The target is the cobalamin biosynthesis protein CbiX from Fusobacteriia.

Target sequence: MRGILVVGHGSKVLEVNKNFKELIEVLRQKTGRDVRGANLTLAVPMLKDVIQSMYAEGFREITVIPYFLSNGSHVTEHIPKILKEMESNLKNLSFLLESSLLLNSLVIKAIEEKINNN

Starting minibinder: MSIKEIKDMLTILRAHRSILAVSYDIIDSESGPGNKPAQALLAKIQATMDRIDRLIAILEERKREAIAAQ

In silico complex, binder last:
Amino acid sequence: MRGILVVGHGSKVLEVNKNFKELIEVLRQKTGRDVRGANLTLAVPMLKDVIQSMYAEGFREITVIPYFLSNGSHVTEHIPKILKEMESNLKNLSFLLESSLLLNSLVIKAIEEKINNN
Amino acid sequence: MSIKEIKDMLTILRAHRSILAVSYDIIDSESGPGNKPAQALLAKIQATMDRIDRLIAILEERKREAIAAQ
């Protein structure tokens, strides 16, 4: 079973976490796909916990999409390290790590074009 | 543009805006003013947040207009 997991940073500011949860629901509705959300830090559900739950549900191939930026290479180092650890600990689990959607998001451009064309 | 479409776009923009703000704070706190790549990234994040704020304002006005037209 193949899954999609969007990873936010998490925040102590509750509104940030609420906005992230709402984004995940919009993505589920718009794609018709079983899109899951997790936080890297500071908020539940945490990345490792969500992966373990998905594995228990029968997911074995998970596409991971980061939805934040950090100081240079944190995303390129921290998330891959966690994913490698989970692959070591859970049989037949594999990940496809995508690049972050945040700064060069076609989503913002598409929204702007829809506004301008209406 | 339907009220549901406007609400969905606002949900996406608000999530984007809030995560950019978190990203800004992280990069700013871990970098100094002499770190030119980090300063360039902070400037890009700020410009993107400003663009998003403008789009949110437009969509909120259109939502008010769409509700009033019901």
């Amino acid at each position: 079973m193949r899954g999609i997991l969007v990873v936010g940073h998490g925040s102590k500011v509750l509104e940030v976490n609420k906005n992230f949860k709402e984004l995940i629901e919009v993505l589920r509705q718009k794609t018709g796909r079983d899109v899951r959300g997790a936080n890297l830090t500071l908020a539940v559900p945490m990345l490792k916990d969500v992966i373990q739950s998905m594995y228990a549900e029968g997911f074995r191939e998970i596409t991971v999409i980061p939805y934040f930026l950090s100081n240079g290479s944190h995303v390129t180092e921290h998330i891959p390290k966690i994913l490698k650890e989970m692959e070591s600990n859970l049989k037949n689990l594999s990940f496809l790590l995508e690049s972050s959607l945040l700064l060069n998001s076609l989503v913002i451009k598409a929204i702007e074009e829809k506004i301008n064309n209406n | 543009m339907s009220i549901k479409e406007i609400k969905d776009m606002l949900t996406i923009l608000r999530a984007h805006r809030s995560i950019l703000a978190v990203s800004y704070d992280i990069i700013d706190s871990e970098s100094g003013p002499g770190n030119k790549p980090a300063q360039a990234l902070l400037a890009k994040i700020q410009a993107t947040m400003d663009r998003i704020d403008r789009l949110i304002a437009i969509l909120e006005e259109r939502k008010r207009e769409a509700i009033a037209a019901q």

Nothing here was measured; all structures and outcomes are computed predictions.

The first candidate puts G32D into the starting design, which serves as the template, meaning the best design so far. Binder Gly32 lies in a loop with no lasting target contact. If built, would this variant bind better than the template?

Prediction: Probably not; they would be even. Asp32 also stays clear of the target, so its charge likely has little to act on. The template is unchanged.

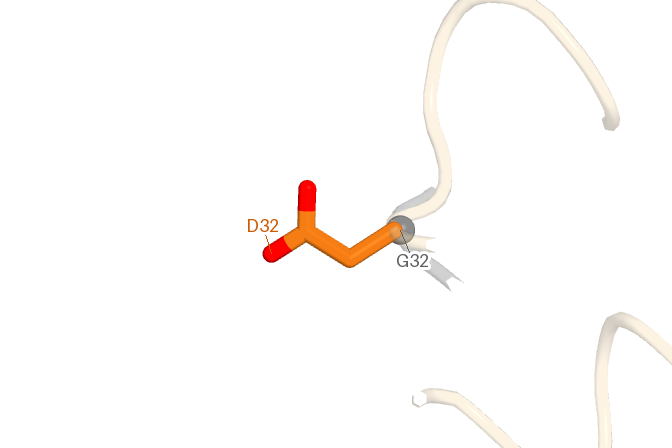
G32D, with no target residue near enough to draw; close-ups show the old side chain in gray, the new one in orange and target residues in blue. Here and below, any dashes link polar atoms that lie close in one sampled model; the text counts only contacts that most of the models share.

In the binder's first helix, Met9 rests on target Ile111 and Lys114. Binder His16 lies against target Tyr67, Leu102 and Ile108, hydrogen bonding to Tyr67 and the Leu102 backbone. What does M9L/H16A do to binding?

Prediction: It weakens binding, and the pair is dropped. The binder cannot be placed reliably. Losing histidine's hydrogen bonding is a plausible cause, but this candidate cannot separate the two mutations.

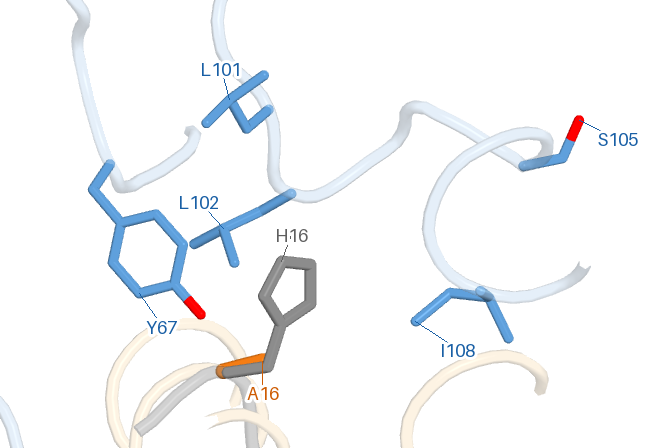
H16A beside target Tyr67, Leu102 and Ile108.

H16Q swaps that same histidine, with its bonds to target Tyr67 and Leu102, for an amide. Is it harmful or helpful to the complex?

Prediction: Neither; it is roughly neutral and is not kept. Glutamine may stand in as a polar partner, although the pose is too uncertain to tell.

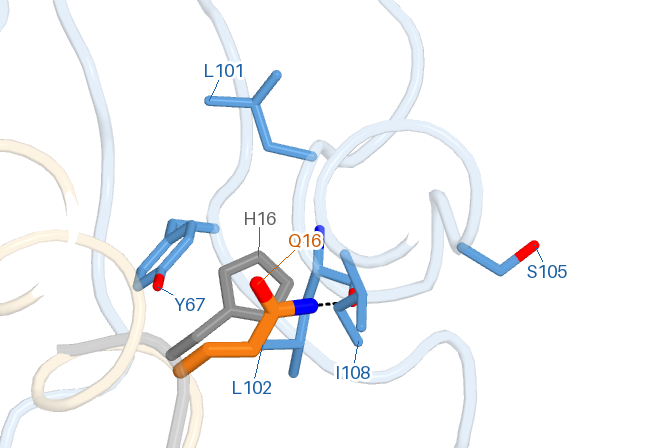
H16Q beside target Tyr67, Leu102 and Ile108.

Binder Arg14, in the first helix, only grazes target Asn19. True or false: R14Y strengthens binding?

Prediction: False; binding is essentially unchanged, and Arg14 stays. The new contacts are uncertain, but such a marginal position may have little to lose.

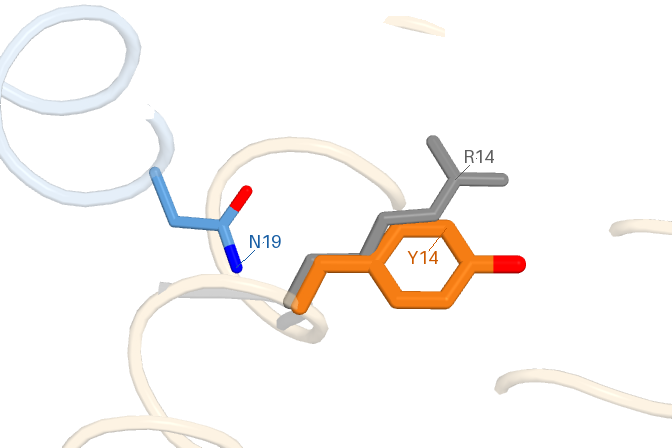
R14Y near target Asn19.

Binder Asp8, in the first helix, touches target Val26 and forms a salt bridge with Lys30. D8E/H16R lengthens this acid and replaces the histidine facing target Tyr67 and Leu102. Would this candidate outdo the template?

Prediction: Probably not; it would fall short, and it is discarded. No dependable pose emerges. A long, positive arginine may suit the histidine's site poorly, though D8E could also be responsible.

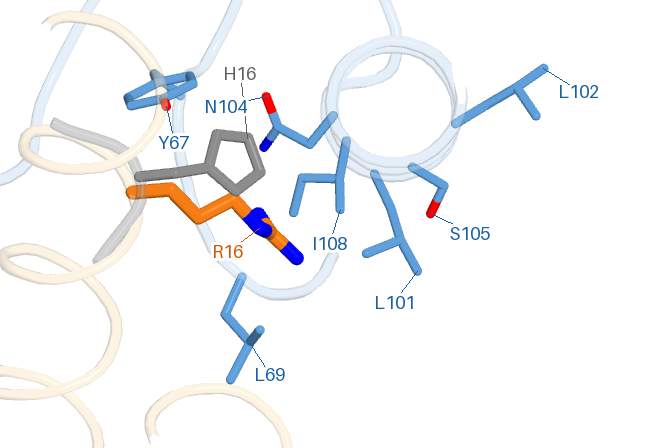
H16R among target Tyr67, Leu69, Leu102 and Ile108.

Binder Lys44, in the second helix, has no consistent partner on the target. What does K44Y do to binding?

Prediction: Nothing notable; binding holds steady, and Lys44 remains. Tyr44 brushes target Ser105, while binder Ile19, Leu20 and Ser23 lose packing against target Phe68, Leu102 and Leu69, respectively. The contacts do not explain why these losses cost so little.

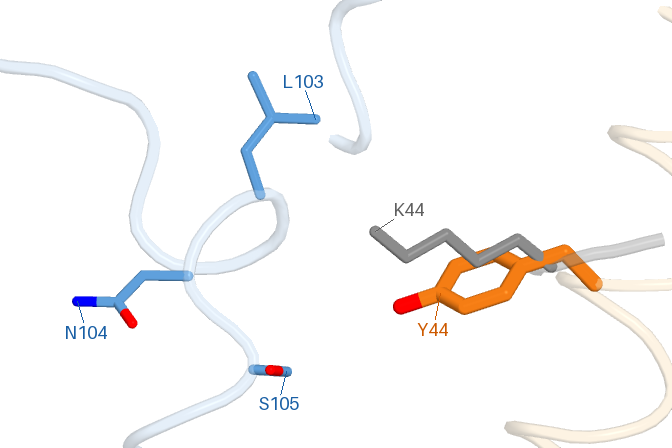
K44Y near target Leu103, Asn104 and Ser105.

Binder Leu41, also in the second helix, lightly touches target Ser70 and Leu103. Does L41V help or harm the complex?

Prediction: Neither, so Leu41 stays. A shorter hydrophobic side chain seems tolerable in this template, but the binder's placement is doubtful.

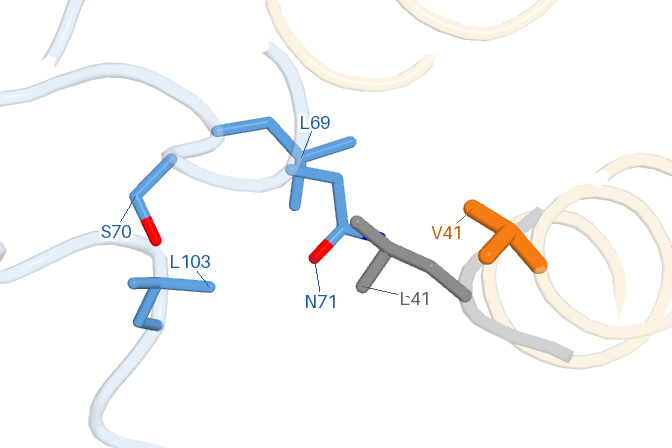
L41V near target Leu69, Ser70 and Leu103.

Binder Ala15, in the first helix, nestles against target Asn19 and Leu23. True or false: A15S improves binding?

Prediction: False; binding is about the same, and Ala15 is retained. Ser15 keeps both neighbors and adds packing and a hydrogen bond with target Tyr67. That bond may only repay the cost of taking the hydroxyl out of water.

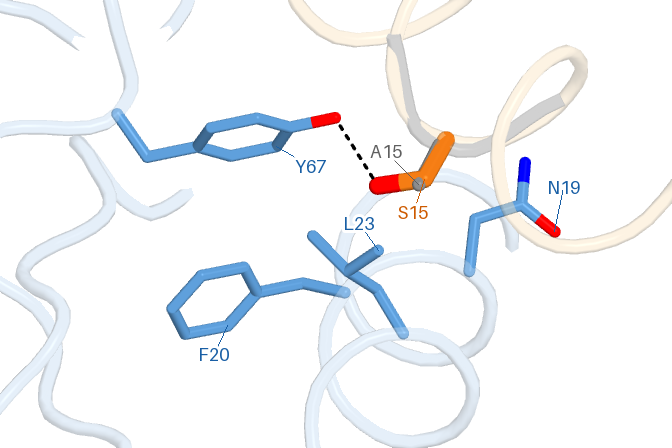
A15S among target Asn19, Leu23 and Tyr67.

M9L alone changes the binder methionine lying on target Ile111 and Lys114. Would it beat the template?

Prediction: Probably not; they would tie, and Met9 stays. Leu9 loses Lys114 but keeps Ile111, which may be hydrophobic contact enough. This points to H16A as the likely liability in M9L/H16A.

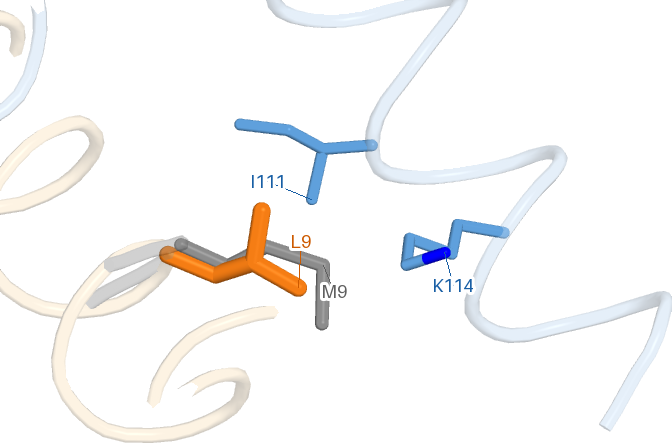
M9L beside target Ile111 and Lys114.

Binder Ile19, in the first helix, presses against target Tyr67, Phe68 and Leu102, while binder Lys44 has no regular partner. What does I19Y/K44L do to binding?

Prediction: Little, and neither mutation is kept. Tyr19 trades target Phe68 for Val16, and Leu44 makes no stable contact. Binder Ser18 and Ile26 lose their packing against target Val16 and His9, respectively, so gains and losses may cancel.

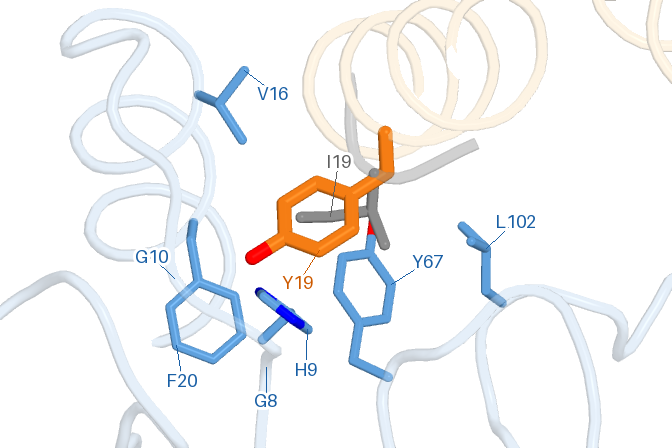
I19Y among target His9, Val16, Tyr67 and Leu102.

Binder His16 bonds to target Tyr67 and Leu102. Further along the first helix, Ser23 touches target Leu69 and hydrogen bonds to its backbone. Is H16E/S23D harmful or helpful?

Prediction: Helpful, and this candidate becomes the template. Glu16 keeps a backbone hydrogen bond to Tyr67, lies against Leu102 and now bonds to the backbone of target Leu103. Asp23 preserves serine's contacts, while binder Ile12 loses target Leu23. Carboxylates are good acceptors for backbone NH groups, which may explain the gain, but it belongs to the pair.

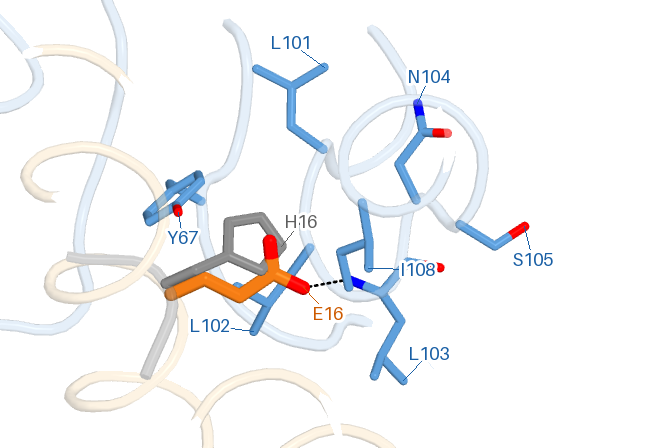
H16E beside target Tyr67, Leu102 and Leu103.

In this template, binder Leu41 skims target Leu69 and Leu103. True or false: L41Q strengthens binding?

Prediction: False; binding gets weaker, and Leu41 stays. Gln41 has no steady hold on the target. Binder Leu20 gains target Leu69, but binder Ile19 and Val22 lose target Phe68 and Val16, respectively. The polar amide may unsettle nearby packing.

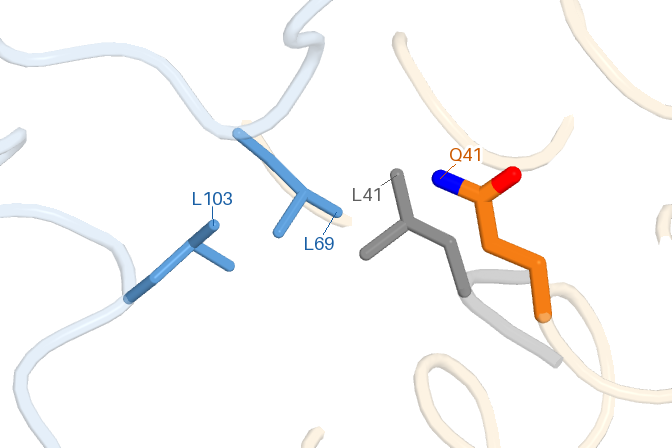
L41Q near target Leu69 and Leu103.

Binder Ile26, late in the first helix, leans on target His9. Would an I26P variant bind better than the template?

Prediction: Probably not; it would fall far short, and it is rejected. There is no reliable pose. Proline lacks the backbone NH that a helix needs, so it may distort this end of the binding surface.

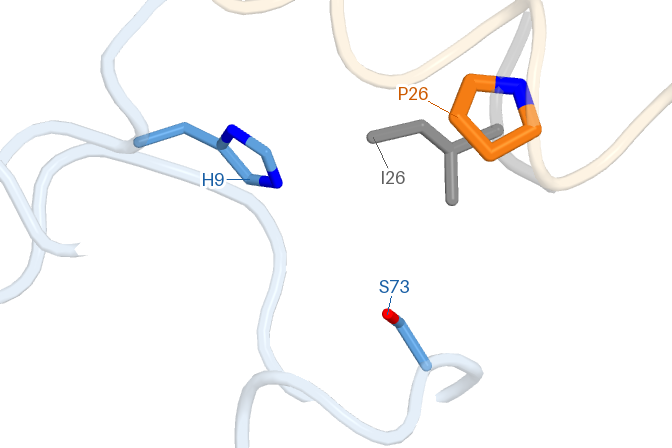
I26P laid onto the template's pose, near target His9 and Ser73.

L41I moves the branch point of the binder leucine that grazes target Leu69 and Leu103. What does it do to binding?

Prediction: It weakens binding greatly and is dropped. The complex is too uncertain for contacts to explain this. Branching next to the backbone is not a sufficient reason, since valine shares it and is tolerated in the starting design; the sensitivity may depend on the template.

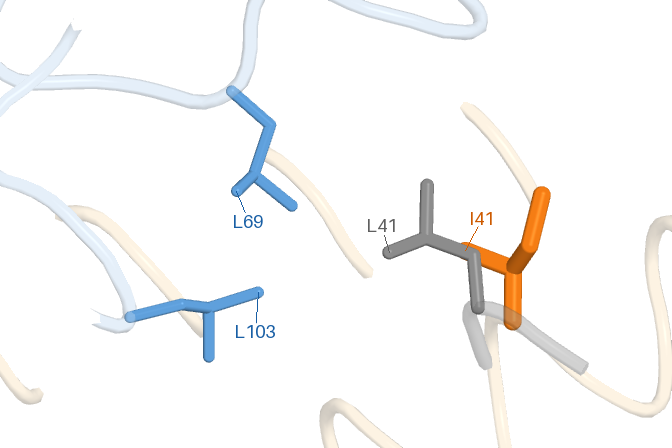
L41I laid onto the template's pose, near target Leu69 and Leu103.

Binder Val22, in the first helix, sits against target Val16. Is V22T helpful or harmful to the complex?

Prediction: Very harmful, so Val22 remains. No trustworthy pose is found. Threonine has nearly valine's shape, which suggests that a hydroxyl in place of a methyl suits this hydrophobic contact poorly.

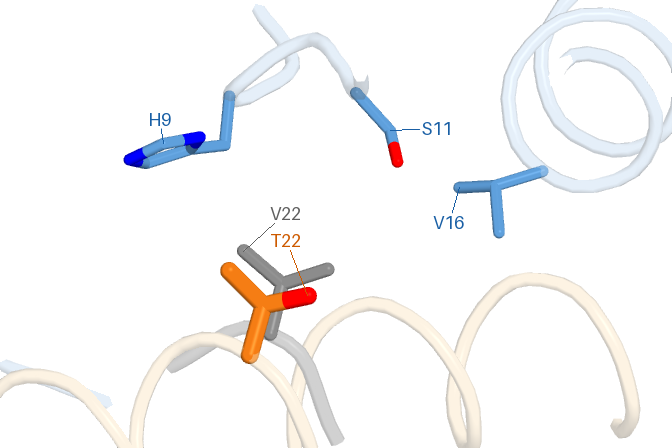
V22T near target His9, Ser11 and Val16.

Binder Thr11, in the first helix, meets target Glu22 and Val26. True or false: T11V strengthens binding?

Prediction: True; binding improves, and T11V joins the template. Val11 touches the same two residues. A methyl in place of the hydroxyl probably better matches Val26 and the nonpolar stem of Glu22.

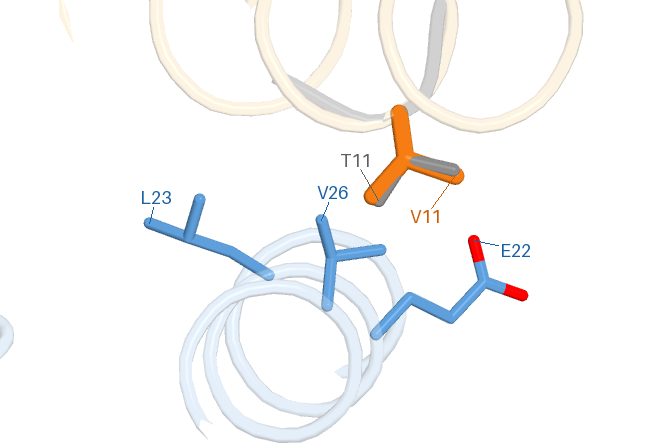
T11V beside target Glu22, Leu23 and Val26.

Binder Glu16 engages target Tyr67, Leu102 and the Leu103 backbone. E16H restores histidine while keeping binder Val11 and Asp23. Would it beat the template?

Prediction: Probably not; it would trail by a wide margin, so Glu16 stays. His16 bonds to Tyr67 and touches target Ile108, but the Leu103 bond disappears. Binder Leu20 and Lys44 also lose Leu103, and binder Leu55 replaces Ile58 against target Ile115. Glutamate thus matters in this background, perhaps by securing the Leu103 loop.

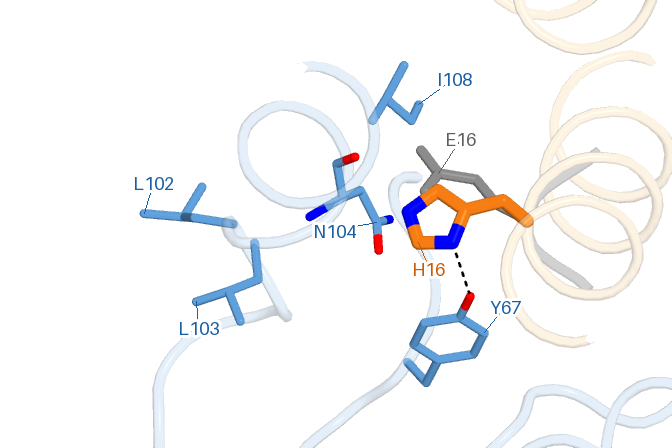
E16H beside target Tyr67, Leu102, Leu103 and Ile108.

Binder Ile19 still contacts target Tyr67, Phe68 and Leu102. What does I19A do to binding?

Prediction: It strengthens binding greatly and enters the template. Ala19 keeps Tyr67 and Leu102 and gives up Phe68, so contacts alone do not explain the gain. Alanine favors helices and may let this one seat more comfortably. Size is not a simple rule, however, since tyrosine is tolerated alongside K44L in the starting design.

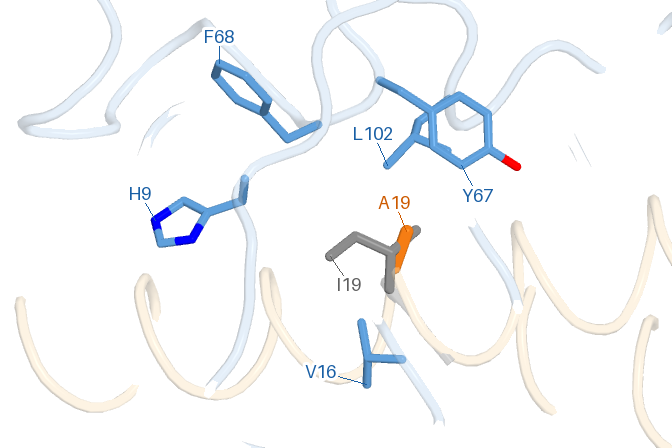
I19A among target Tyr67, Phe68 and Leu102.

Binder Glu16 meets target Tyr67, Leu102 and Leu103, and binder Leu59, in the second helix, rests on target Ile115. Is E16V/L59Y harmful or helpful?

Prediction: Strongly harmful, and the template stands. The binder has no convincing placement. Valine cannot make glutamate's side-chain hydrogen bonds and tyrosine may crowd Ile115, so either mutation could be responsible.

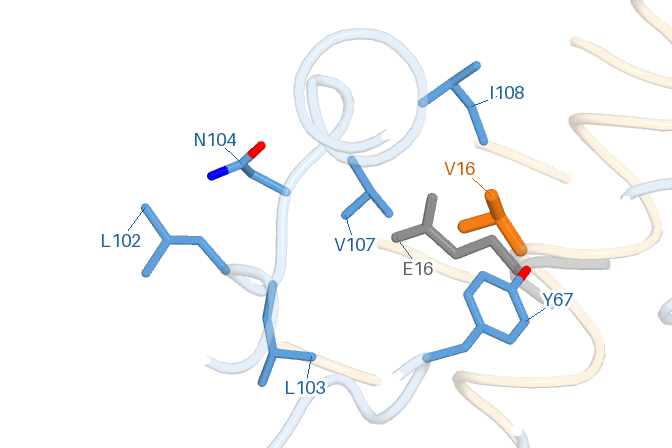
E16V beside target Tyr67, Leu102 and Leu103.

The best design overall carries T11V/H16E/I19A/S23D. It is predicted to bind far better than the start, with a confidently modelled interface.

Final sequence: MSIKEIKDMLVILRAERSALAVDYDIIDSESGPGNKPAQALLAKIQATMDRIDRLIAILEERKREAIAAQ

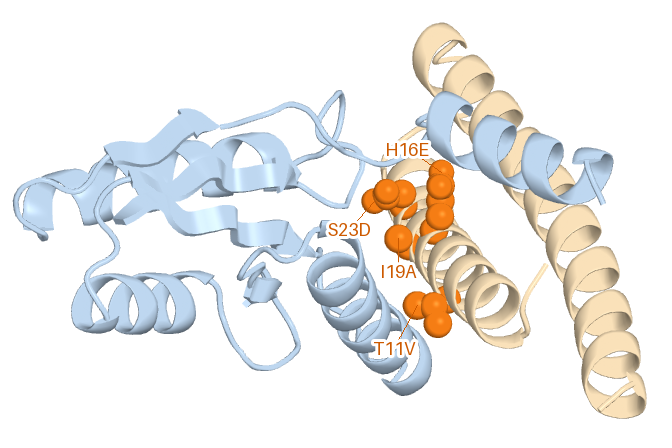
The final complex, with the target in pale blue, the binder in pale orange and side chains that differ from the start as orange spheres.

The predictions favor a binder whose first helix offers acidic side chains to the target's loop backbone: Glu16 to target Leu103 and Asp23 to target Leu69, with separate evidence only for Glu16. Around them, they favor a small alanine at binder position 19, against target Tyr67 and Leu102, and nonpolar valine over threonine at positions 11 and 22, facing target Val26 and Val16. In the modelled complex, binder Asp8 and Arg51 add salt bridges to target Lys30 and Glu112, while the second helix covers target Leu103, Ile108 and Ile115.

The predictions also favor keeping binder Leu41 over glutamine or isoleucine, despite its light contact. They argue against proline at position 26, a hydroxyl at position 22 and giving up the glutamate at position 16.